The target is EcsA, the ATP-binding protein of an ABC-type transporter. Its site combines helices, loops and a little strand, presenting aromatic and aliphatic side chains among polar and charged ones.

Target sequence: MDAKGERAAPVLSVKQVVKTFGEKRAVNGVSLEVMPGDIFGFVGHNGAGKTTLIRAIVGVAGFDEGDIRVVGQSVRTDALACKRVCAYVPDNPDVYEFLTGIQYLNYISDVFEVPADTRRERIRAHADRLGLTSALGDLVSSYSHGMRQKLVLIGALVHDPALLVLDEPFVGLDPEASFHVKEMLRELAGRGSAVFFSSHVLEVVEKLCNKVAIIKQGELRACGPTSEVVGDESLEDVFLDMIERDVQGARGADGMRGIDDAHRAQGSQGAHGVGEPREGREVDAARASRSAQTGRTGCGRRS

Starting minibinder, 69 residues: MKRKKNEENLTPEEKEFLDELEYIMKHIDEPGPGAVRKLLSKYTDEQIRRIMLDGGFSQQQVDHLLLIH

The predicted pose of the binder on its target:
């Protein structure tokens, strides 16, 4: 509540967002808000739409419908302003191999204009806490998966973001590192920032997150305060109950026939959907003649 | 660089761009703040993407660089 008794403005606002790949709506009308101080868990199986939505939020990918705002600013029209206050830790980070850990952290700090004194202090504090200090002089190519995750998280925290978005951040971390990462996320949120992360590790989400959304097949199935979503159950039980209802609904509508249709559709979709690469296809030189006339009009300018 | 399969598609100037990018990232405090952004201004985002991919950078690395600059 602000001084007028009105609800505080969200840090992240997602309104009716749709992202389609071919005929599949990977994100299908998703709406959610993340408030200052929230640690928001976004749960679902792989392929449910989690990474697709995260990529749209942070601006790595576009979306087809809806609106996404960070601190009130549109990720489409105010992208620079959004990126200055947002940090993104992707699943399985692919850091520039030719850098040492400290070179990476200095590079990120420079991009976000973190003053030298502040950056040294924050790097030291975060690296000490995650046990990475002795490795900062080593090439990132020599890092384990967990070490790369620690490094990228330190880089995300060094510029004190208003919104921290993480994709599967606990995968590959030992228990001690996971504990410290959770504390660091709580501290960031305690300062009024928002944390939004995907996970399929439901116990972590239930214990760490004050709000949760459950996504399945691109749609939100539940969203709200964690205590309200789980009630007297566990998050795992709630999630399993949703899966069981979906399976029974499909069988009830068309028992054995539904199974056969799913197999045919999946087989057809598999051959078709996987084959939707967006590269190497320009080799159709004869068809490209339509584009060649238009493409030669010097479109190197940006508007 | 772990992925240099298409390096023959790069002009000498584009190879120098990639070498300079790597150098600046490694020594960010020597050239001063904003050195990477200044270097990137030589090309459009689409050109940078092509040059970096041909130079062996991964798609995620290109996406990250273009996102934060």
């Amino acid at each position: 509540m602000d001084a007028k008794g009105e609800r505080a403005a969200p840090v992240l606002s997602v309104k009716q967002v749709v992202k389609t790949f071919g005929e599949k709506r990977a994100v299908n009308g998703v709406s959610l808000e993340v408030m200052p101080g929230d640690i928001f868990g976004f749960v679902g199986h792989n392929g449910a739409g989690k990474t697709t939505l995260i990529r749209a939020i942070v601006g790595v990918a576009g979306f087809d419908e809806g609106d996404i705002r960070v601190v009130g600013q549109s990720v489409r029209t105010d992208a620079l302003a959004c990126k200055r206050v947002c940090a993104y830790v992707p699943d399985n980070p692919d850091v520039y191999e030719f850098l040492t850990g400290i070179q990476y952290l200095n590079y990120i700090s420079d991009v976000f204009e973190v003053p030298a004194d502040t950056r040294r202090e924050r790097i030291r504090a975060h690296a000490d806490r995650l046990g990475l200090t002795s490795a900062l002089g080593d090439l990132v190519s020599s890092y384990s998966h967990g070490m790369r995750q620690k490094l990228v998280l330190i880089g995300a925290l060094v510029h004190d973001p208003a919104l921290l978005v993480l994709d599967e951040p606990f995968v590959g971390l030992d228990p001690e590192a996971s504990f410290h990462v959770k504390e660091m996320l709580r501290e960031l949120a305690g300062r009024g920032s928002a944390v939004f992360f995907s996970s399929h590790v439901l116990e972590v989400v239930e214990k760490l997150c004050n709000k949760v959304a459950i996504i399945k097949q691109g749609e939100l199935r539940a969203c709200g305060p964690t205590s309200e979503v789980v009630g007297d159950e566990s998050l795992e039980d709630v999630f399993l109950d949703m899966i069981e209802r979906d399976v029974q609904g499909a069988r009830g509508a068309d028992g054995m026939r539904g199974i056969d249709d799913a197999h045919r559709a999946q087989g057809s979709q598999g051959a078709h959907g996987v084959g939707e690469p967006r590269e190497g296809r320009e080799v159709d030189a004869a068809r490209a003649s339509r584009s060649a006339q238009t493409g030669r009009t010097g479109c190197g300018r940006r508007s | 660089m772990k992925r240099k399969k298409n390096e023959e598609n790069l002009t000498p100037e584009e190879k120098e761009f990639l070498d300079e990018l790597e150098y600046i990232m490694k020594h960010i405090d020597e050239p001063g703040p904003g050195a990477v952004r200044k270097l990137l201004s030589k090309y459009t985002d689409e050109q940078i993407r092509r040059i970096m991919l041909d130079g062996g950078f991964s798609q995620q690395q290109v996406d990250h660089l273009l996102l934060i600059h």

All structures and binding outcomes here are computed predictions, with nothing measured. Each step mutates the incumbent, the best binder so far, and the residues a binder position touches always belong to the target.

What does P33A do to binding, given that the binder's loop residue Pro33 only grazes target Asp110? It is predicted to diminish binding. Ala33 gains a backbone hydrogen bond to Asp110, so the contacts do not explain the decline.

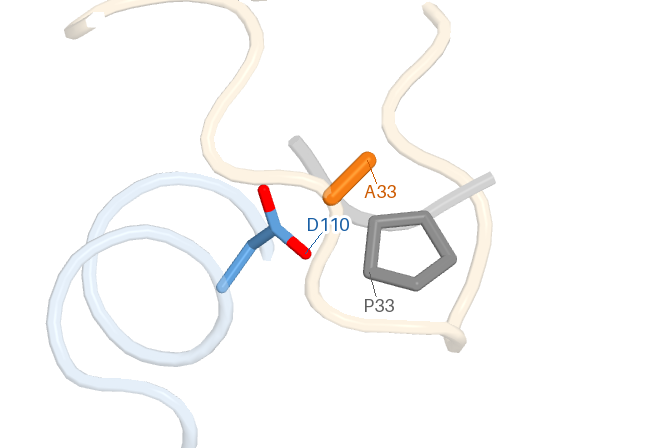
P33A beside target Asp110, with the old side chain gray, the new one orange and target residues blue. These views use one predicted model apiece and draw its polar contacts as dashes; the description keeps to bonds found in a majority of the models.

Binder Met25, in helix 1, rests against Tyr96, Phe98, Leu99 and Tyr107, while Leu67, in helix 4, covers Val58, Gly59 and Val60; what follows from M25F/L67F? The modelled interface deteriorates. Phe25 keeps the same partners, but Phe67 trades Gly59 and Val60 for Lys83, Cys86, Ala87 and Tyr88. Elsewhere, binder Pro33 gains contacts, Ile28 loses Asn106 and Asp110, and Lys26 loses its backbone hydrogen bond to Gln103. Either ring may be too bulky to fit without disturbing other contacts.

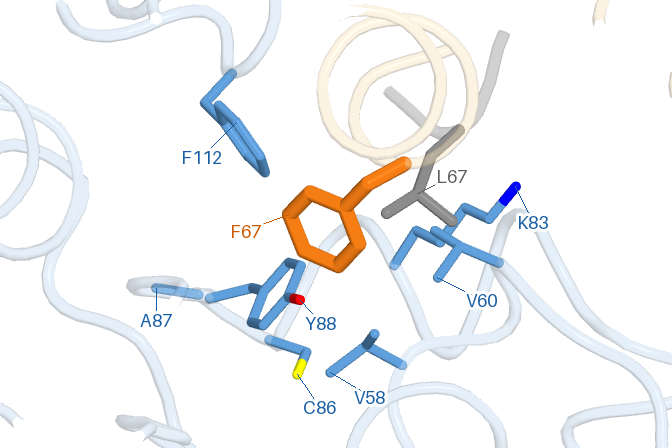
L67F among target Val58, Val60, Lys83 and Tyr88.

How does K26E/Q60E fare, when binder Lys26 touches Phe98, Leu99 and Gln103, and Gln60 touches Pro90, Pro93 and Asp94? Predicted binding diminishes sharply. Glu26 retains Phe98 and the backbone bond to Gln103 but loses its other packing. Glu60 lies against Asn92 and Asp94, without the former hydrogen bond to the Asp94 backbone. Repulsion from that aspartate may contribute, as may binder Arg37 and Arg49 approaching target arginines.

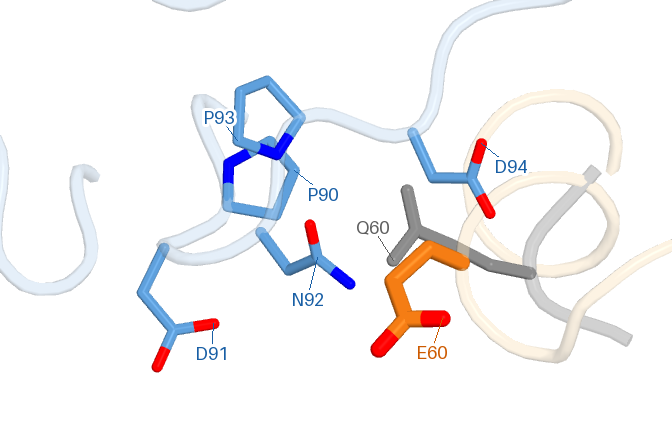
Q60E beside the target loop from Pro90 to Asp94.

Binder Glu22 lies against Phe98, and Pro33 brushes Asp110; what happens with E22N/P33I? The modelled interface deteriorates greatly. Asn22 scarcely reaches Phe98, while Ile33 settles against Tyr107, Asp110 and Val111. As with M25F/L67F, new packing at position 33 accompanies losses at binder Lys26 and Ile28, which suggests a poor trade, though neither mutation is isolated.

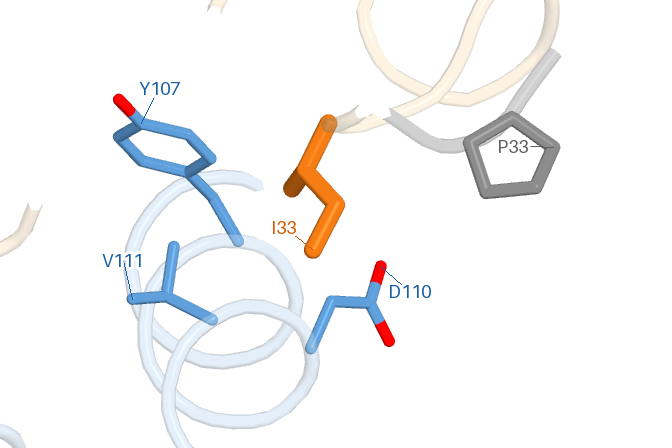
P33I near target Tyr107, Asp110 and Val111, with the old binder laid onto the new pose.

What about E22D/K26E, which changes two binder residues touching Phe98, the second also meeting Leu99 and Gln103? The pair is predicted to diminish binding severely. The binder cannot be placed reliably, so there are no new contacts to read. Both designs containing K26E fare badly, casting suspicion on an acid there, but each carries another mutation.

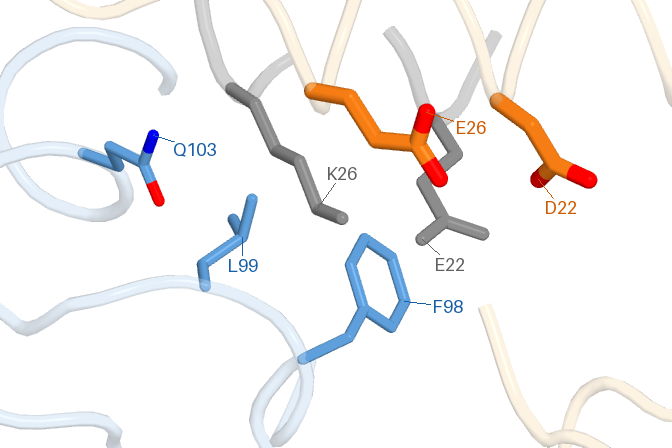
E22D and K26E with target Phe98, Leu99 and Gln103.

The binder's last residue, His69, hydrogen-bonds to Tyr107 and leans on Val111; what is the effect of H69K? Predicted binding diminishes. Lys69 gives up both partners and only skims Leu80. A flexible, charged chain apparently cannot stand in for a ring that both packs and hydrogen-bonds.

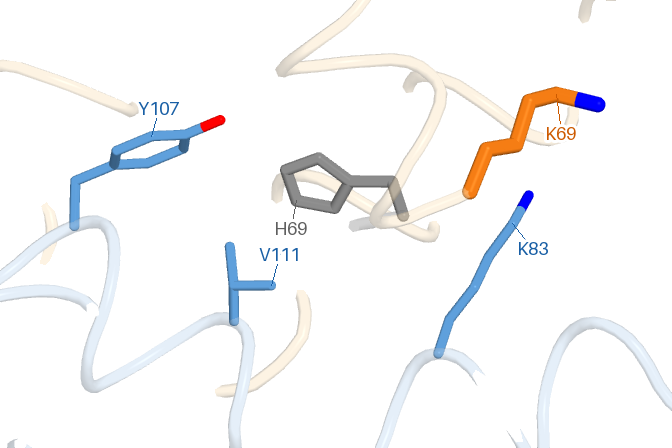
H69K with target Lys83, Tyr107 and Val111.

And if H69L replaces that same histidine beside Tyr107 and Val111? Here the modelled interface deteriorates steeply. Leu69 still touches Val111, but its side chain cannot hydrogen-bond, and the binder shifts position. Both replacements lose the bond to Tyr107, suggesting that it helps secure the binder's end.

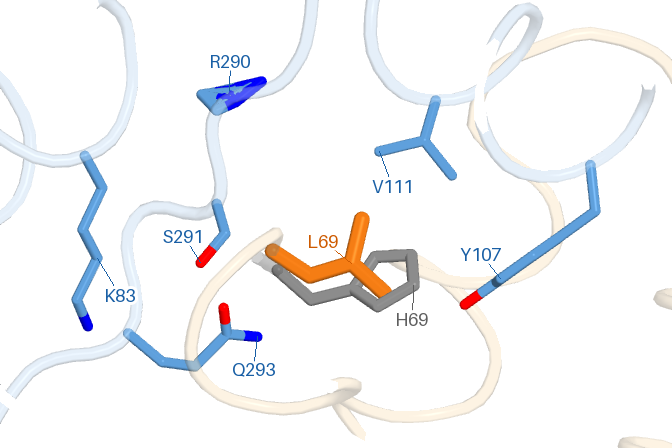
H69L with target residues including Lys83, Tyr107 and Val111.

What comes of M25V/D45W, where binder Met25 meets Tyr96, Phe98, Leu99 and Tyr107, and Asp45, in helix 3, has no lasting partner? The mutations are predicted to diminish binding. Val25 no longer reaches Tyr96, and Trp45 finds no steady contact either. Valine's shorter reach and lower preference for helices are plausible causes, although the tryptophan may matter too.

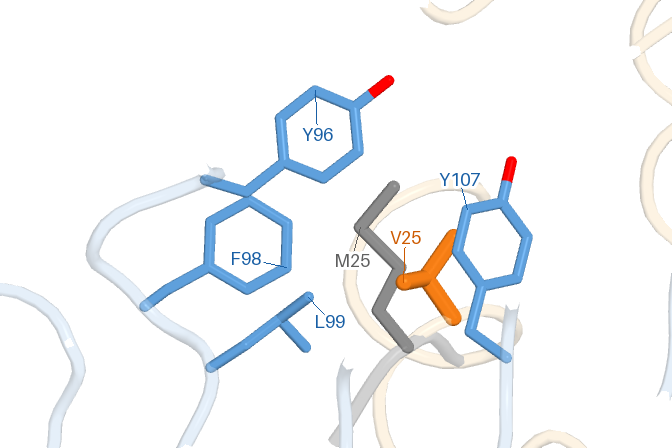
M25V among target Tyr96, Phe98, Leu99 and Tyr107.

How does the binder respond to E22K, a charge reversal at a helix 1 position touching Phe98? The modelled interface improves, and this design becomes the incumbent. Lys22 touches Phe98 just as glutamate does, so the contacts leave the gain unexplained. A positive charge may better suit a target loop carrying Asp94 and Glu97, though no salt bridge appears.

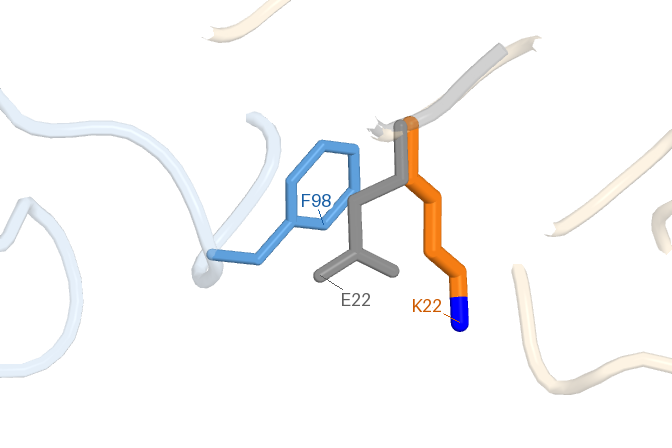
E22K beside target Phe98.

With E22K in place, what does P33A/L65M do, when binder Pro33 grazes Asp110 and Leu65, in helix 4, makes a backbone hydrogen bond to Tyr96? It is predicted to boost binding, and both mutations join the incumbent. Met65 keeps that bond and adds packing against Tyr96 and Tyr107, while Ala33 has no stable contact. Binder Asp29 gains Asn106 and Leu67 gains a backbone bond to Lys83, although Gln60 loses some of its hold. Flexible methionine fitting against the tyrosines is the likelier explanation, since P33A alone hurts the starting design, but L65M is never tested separately.

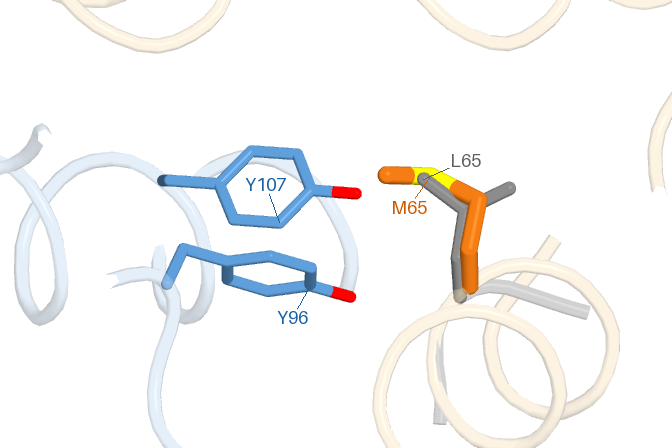
L65M with target Tyr96 and Tyr107.

Binder Gln61 hydrogen-bonds with Asp94, Val95 and Tyr96, whereas Leu66 hardly meets Lys83; where does Q61W/L66Q lead? The modelled interface deteriorates markedly. Trp61 bonds to the Asp94 backbone and lies against Tyr96, Tyr104 and Tyr107, while Gln66 skims Leu80. The binder moves, and its Met25, Lys26 and Asp29 all lose packing. A large ring probably cannot replace glutamine's hydrogen bonds along this loop, though L66Q may share the blame.

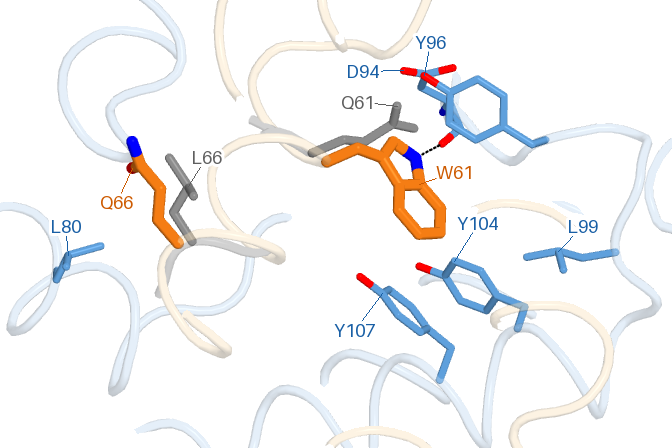
Q61W and L66Q with target Leu80, Asp94, Tyr96, Tyr104 and Tyr107, the old binder laid onto the new pose.

What results from K26I/D29A, given binder Lys26 against Phe98, Leu99 and Gln103, and loop residue Asp29 against Asn106? Binding is predicted to diminish greatly. Ile26 keeps the hydrophobic partners but loses Gln103, backbone bond included, and Ala29 lets go of Asn106. Binder Arg37 gains a bond to the Val111 backbone, while Leu67 loses Val60. This polar edge of the site may need polar partners, but the two effects cannot be separated.

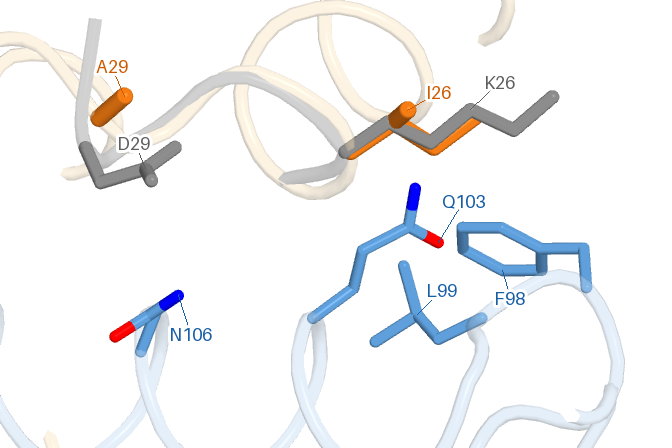
K26I and D29A with target Phe98, Leu99, Gln103 and Asn106.

The binder's loop residue Ile28 sits against Asn106, Tyr107 and Asp110; how does I28L compare? Predicted binding is essentially unchanged, and the incumbent stays. Leu28 keeps those partners and adds a backbone bond to Arg119, as binder Gly32 does to Asp110. These gains may be offset by lost packing at binder Lys26 and Asp29.

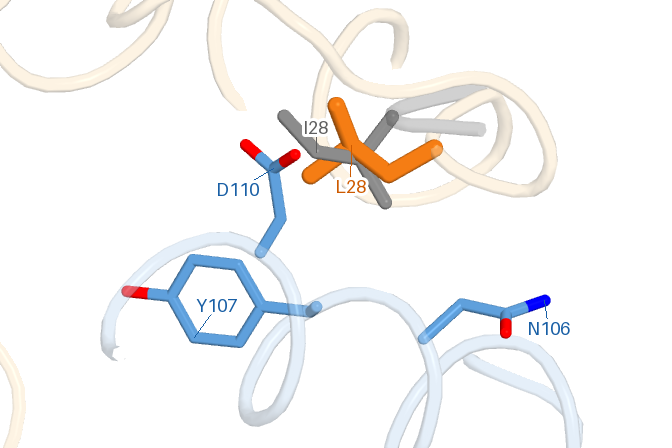
I28L against target Asn106, Tyr107 and Asp110.

In the binder's helix 4, Asp63 touches Val60, and Ile68 nestles against Tyr107, Val111 and Phe112; what does D63L/I68S bring? The modelled interface deteriorates. Leu63 still meets Val60, but Ser68 retains only Val111. Binder His69 also loses its packing, and Leu67 its bond to Lys83. Small, polar serine probably leaves this hydrophobic patch poorly covered, though D63L is not ruled out.

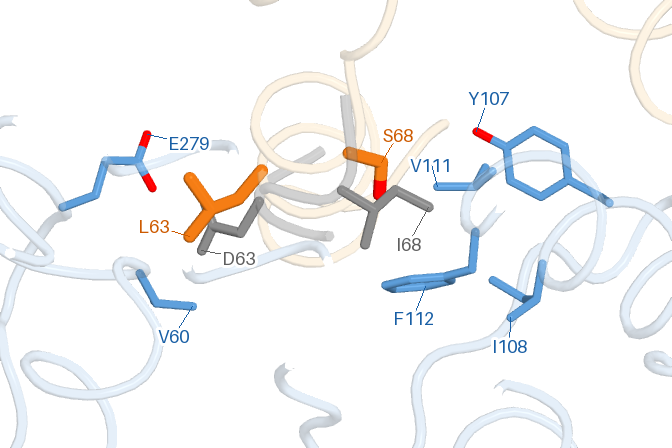
D63L and I68S with target Val60, Tyr107, Val111 and Phe112.

What is the outcome of I28K/H64W, where binder Ile28 contacts Asn106, Tyr107 and Asp110, and His64 both touches and hydrogen-bonds to Tyr96? The change is predicted to diminish binding. Lys28 holds only Asn106, and Trp64 meets Tyr88, Tyr96 and Ile108 without the hydrogen bond. The binder repositions, and its Met65 parts from Tyr107. Lost packing at position 28, added bulk at 64, or both could be responsible.

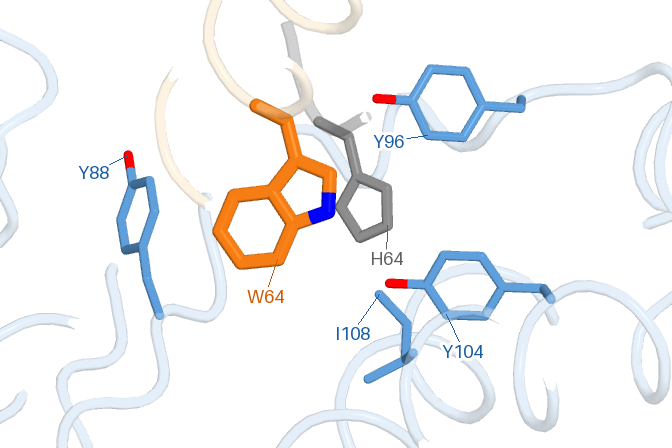
H64W among target Tyr88, Tyr96, Tyr104 and Ile108.

How does I68L affect the binder, whose Ile68 rests on Tyr107, Val111 and Phe112? The modelled interface is about as good as before, so the incumbent is kept. Leu68 reaches the same residues despite a shift in pose, suggesting that hydrophobic bulk matters more here than exact branching.

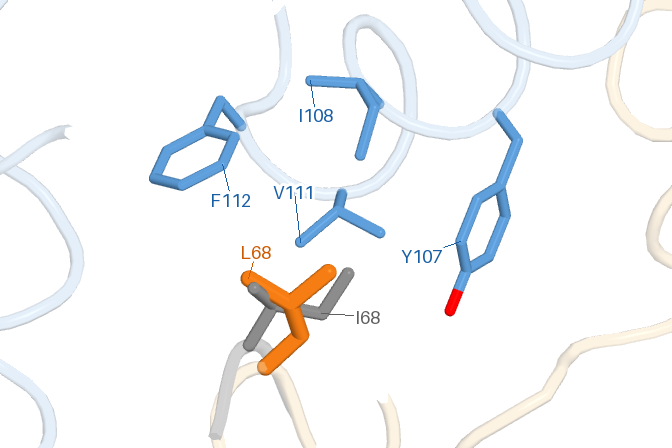
I68L with target Tyr107, Ile108, Val111 and Phe112.

Binder Ser58, in a loop, hydrogen-bonds to Asp94; what does S58H do? Predicted binding holds roughly level, and the mutation is not adopted. His58 preserves the bond and adds packing against Asp94, so either polar side chain seems adequate.

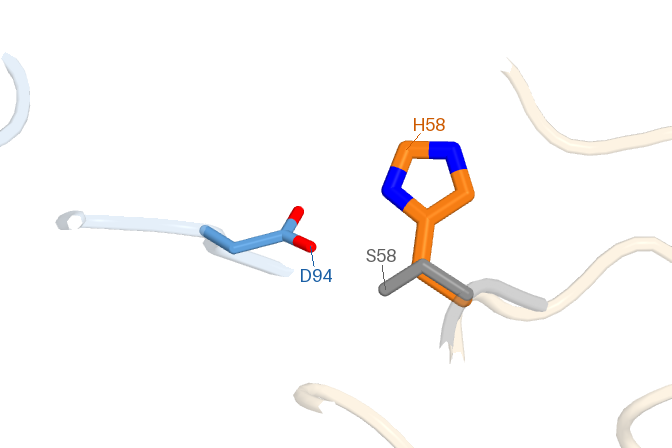
S58H beside target Asp94.

The best design overall carries E22K/P33A/L65M. It is predicted to bind far better than the starting design, and its interface is modelled with confidence.

Final sequence: MKRKKNEENLTPEEKEFLDELKYIMKHIDEPGAGAVRKLLSKYTDEQIRRIMLDGGFSQQQVDHMLLIH

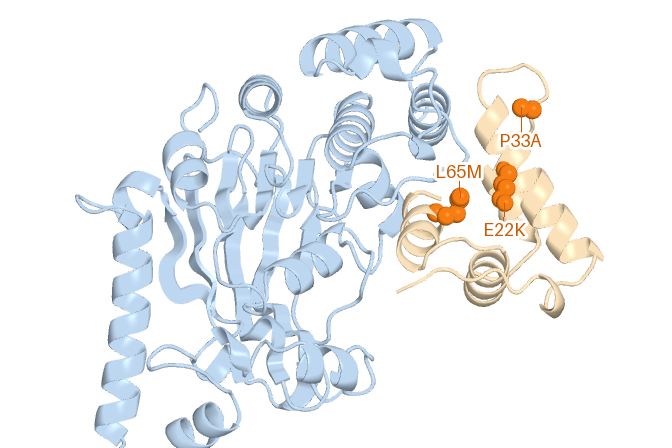
The whole final complex, with the target pale blue, the binder pale orange and side chains that differ from the start as orange spheres.

The predictions favor a binder that covers target Tyr96, Phe98, Leu99 and Tyr107 with well-fitted hydrophobic side chains. Flexible methionines at binder positions 25 and 65 suit this surface, alongside binder Val36 and Phe57, which are never varied. Isoleucine or leucine serves at position 28, against target Asn106, Tyr107 and Asp110, and at 68, against Tyr107, Val111 and Phe112. Binder Leu67 extends the interface to target Gly59, Val60 and Lys83.

Around that core, the predictions favor hydrogen-bonding residues on the binder: serine or histidine at 58, Gln60 and Gln61 along the target's Asp94 loop, His64 at target Tyr96 and His69 at target Tyr107. Lysine is preferred at binder positions 22 and 26, beside target Phe98. The predictions disfavor lysine or leucine in place of binder His69. Less certainly, because these mutations come in pairs, they also argue against acids at 26 and 60, stripping the polar groups from 26 and 29, smaller side chains at 25 and 68, lysine at 28, and bulky aromatic replacements at 25, 61, 64 and 67.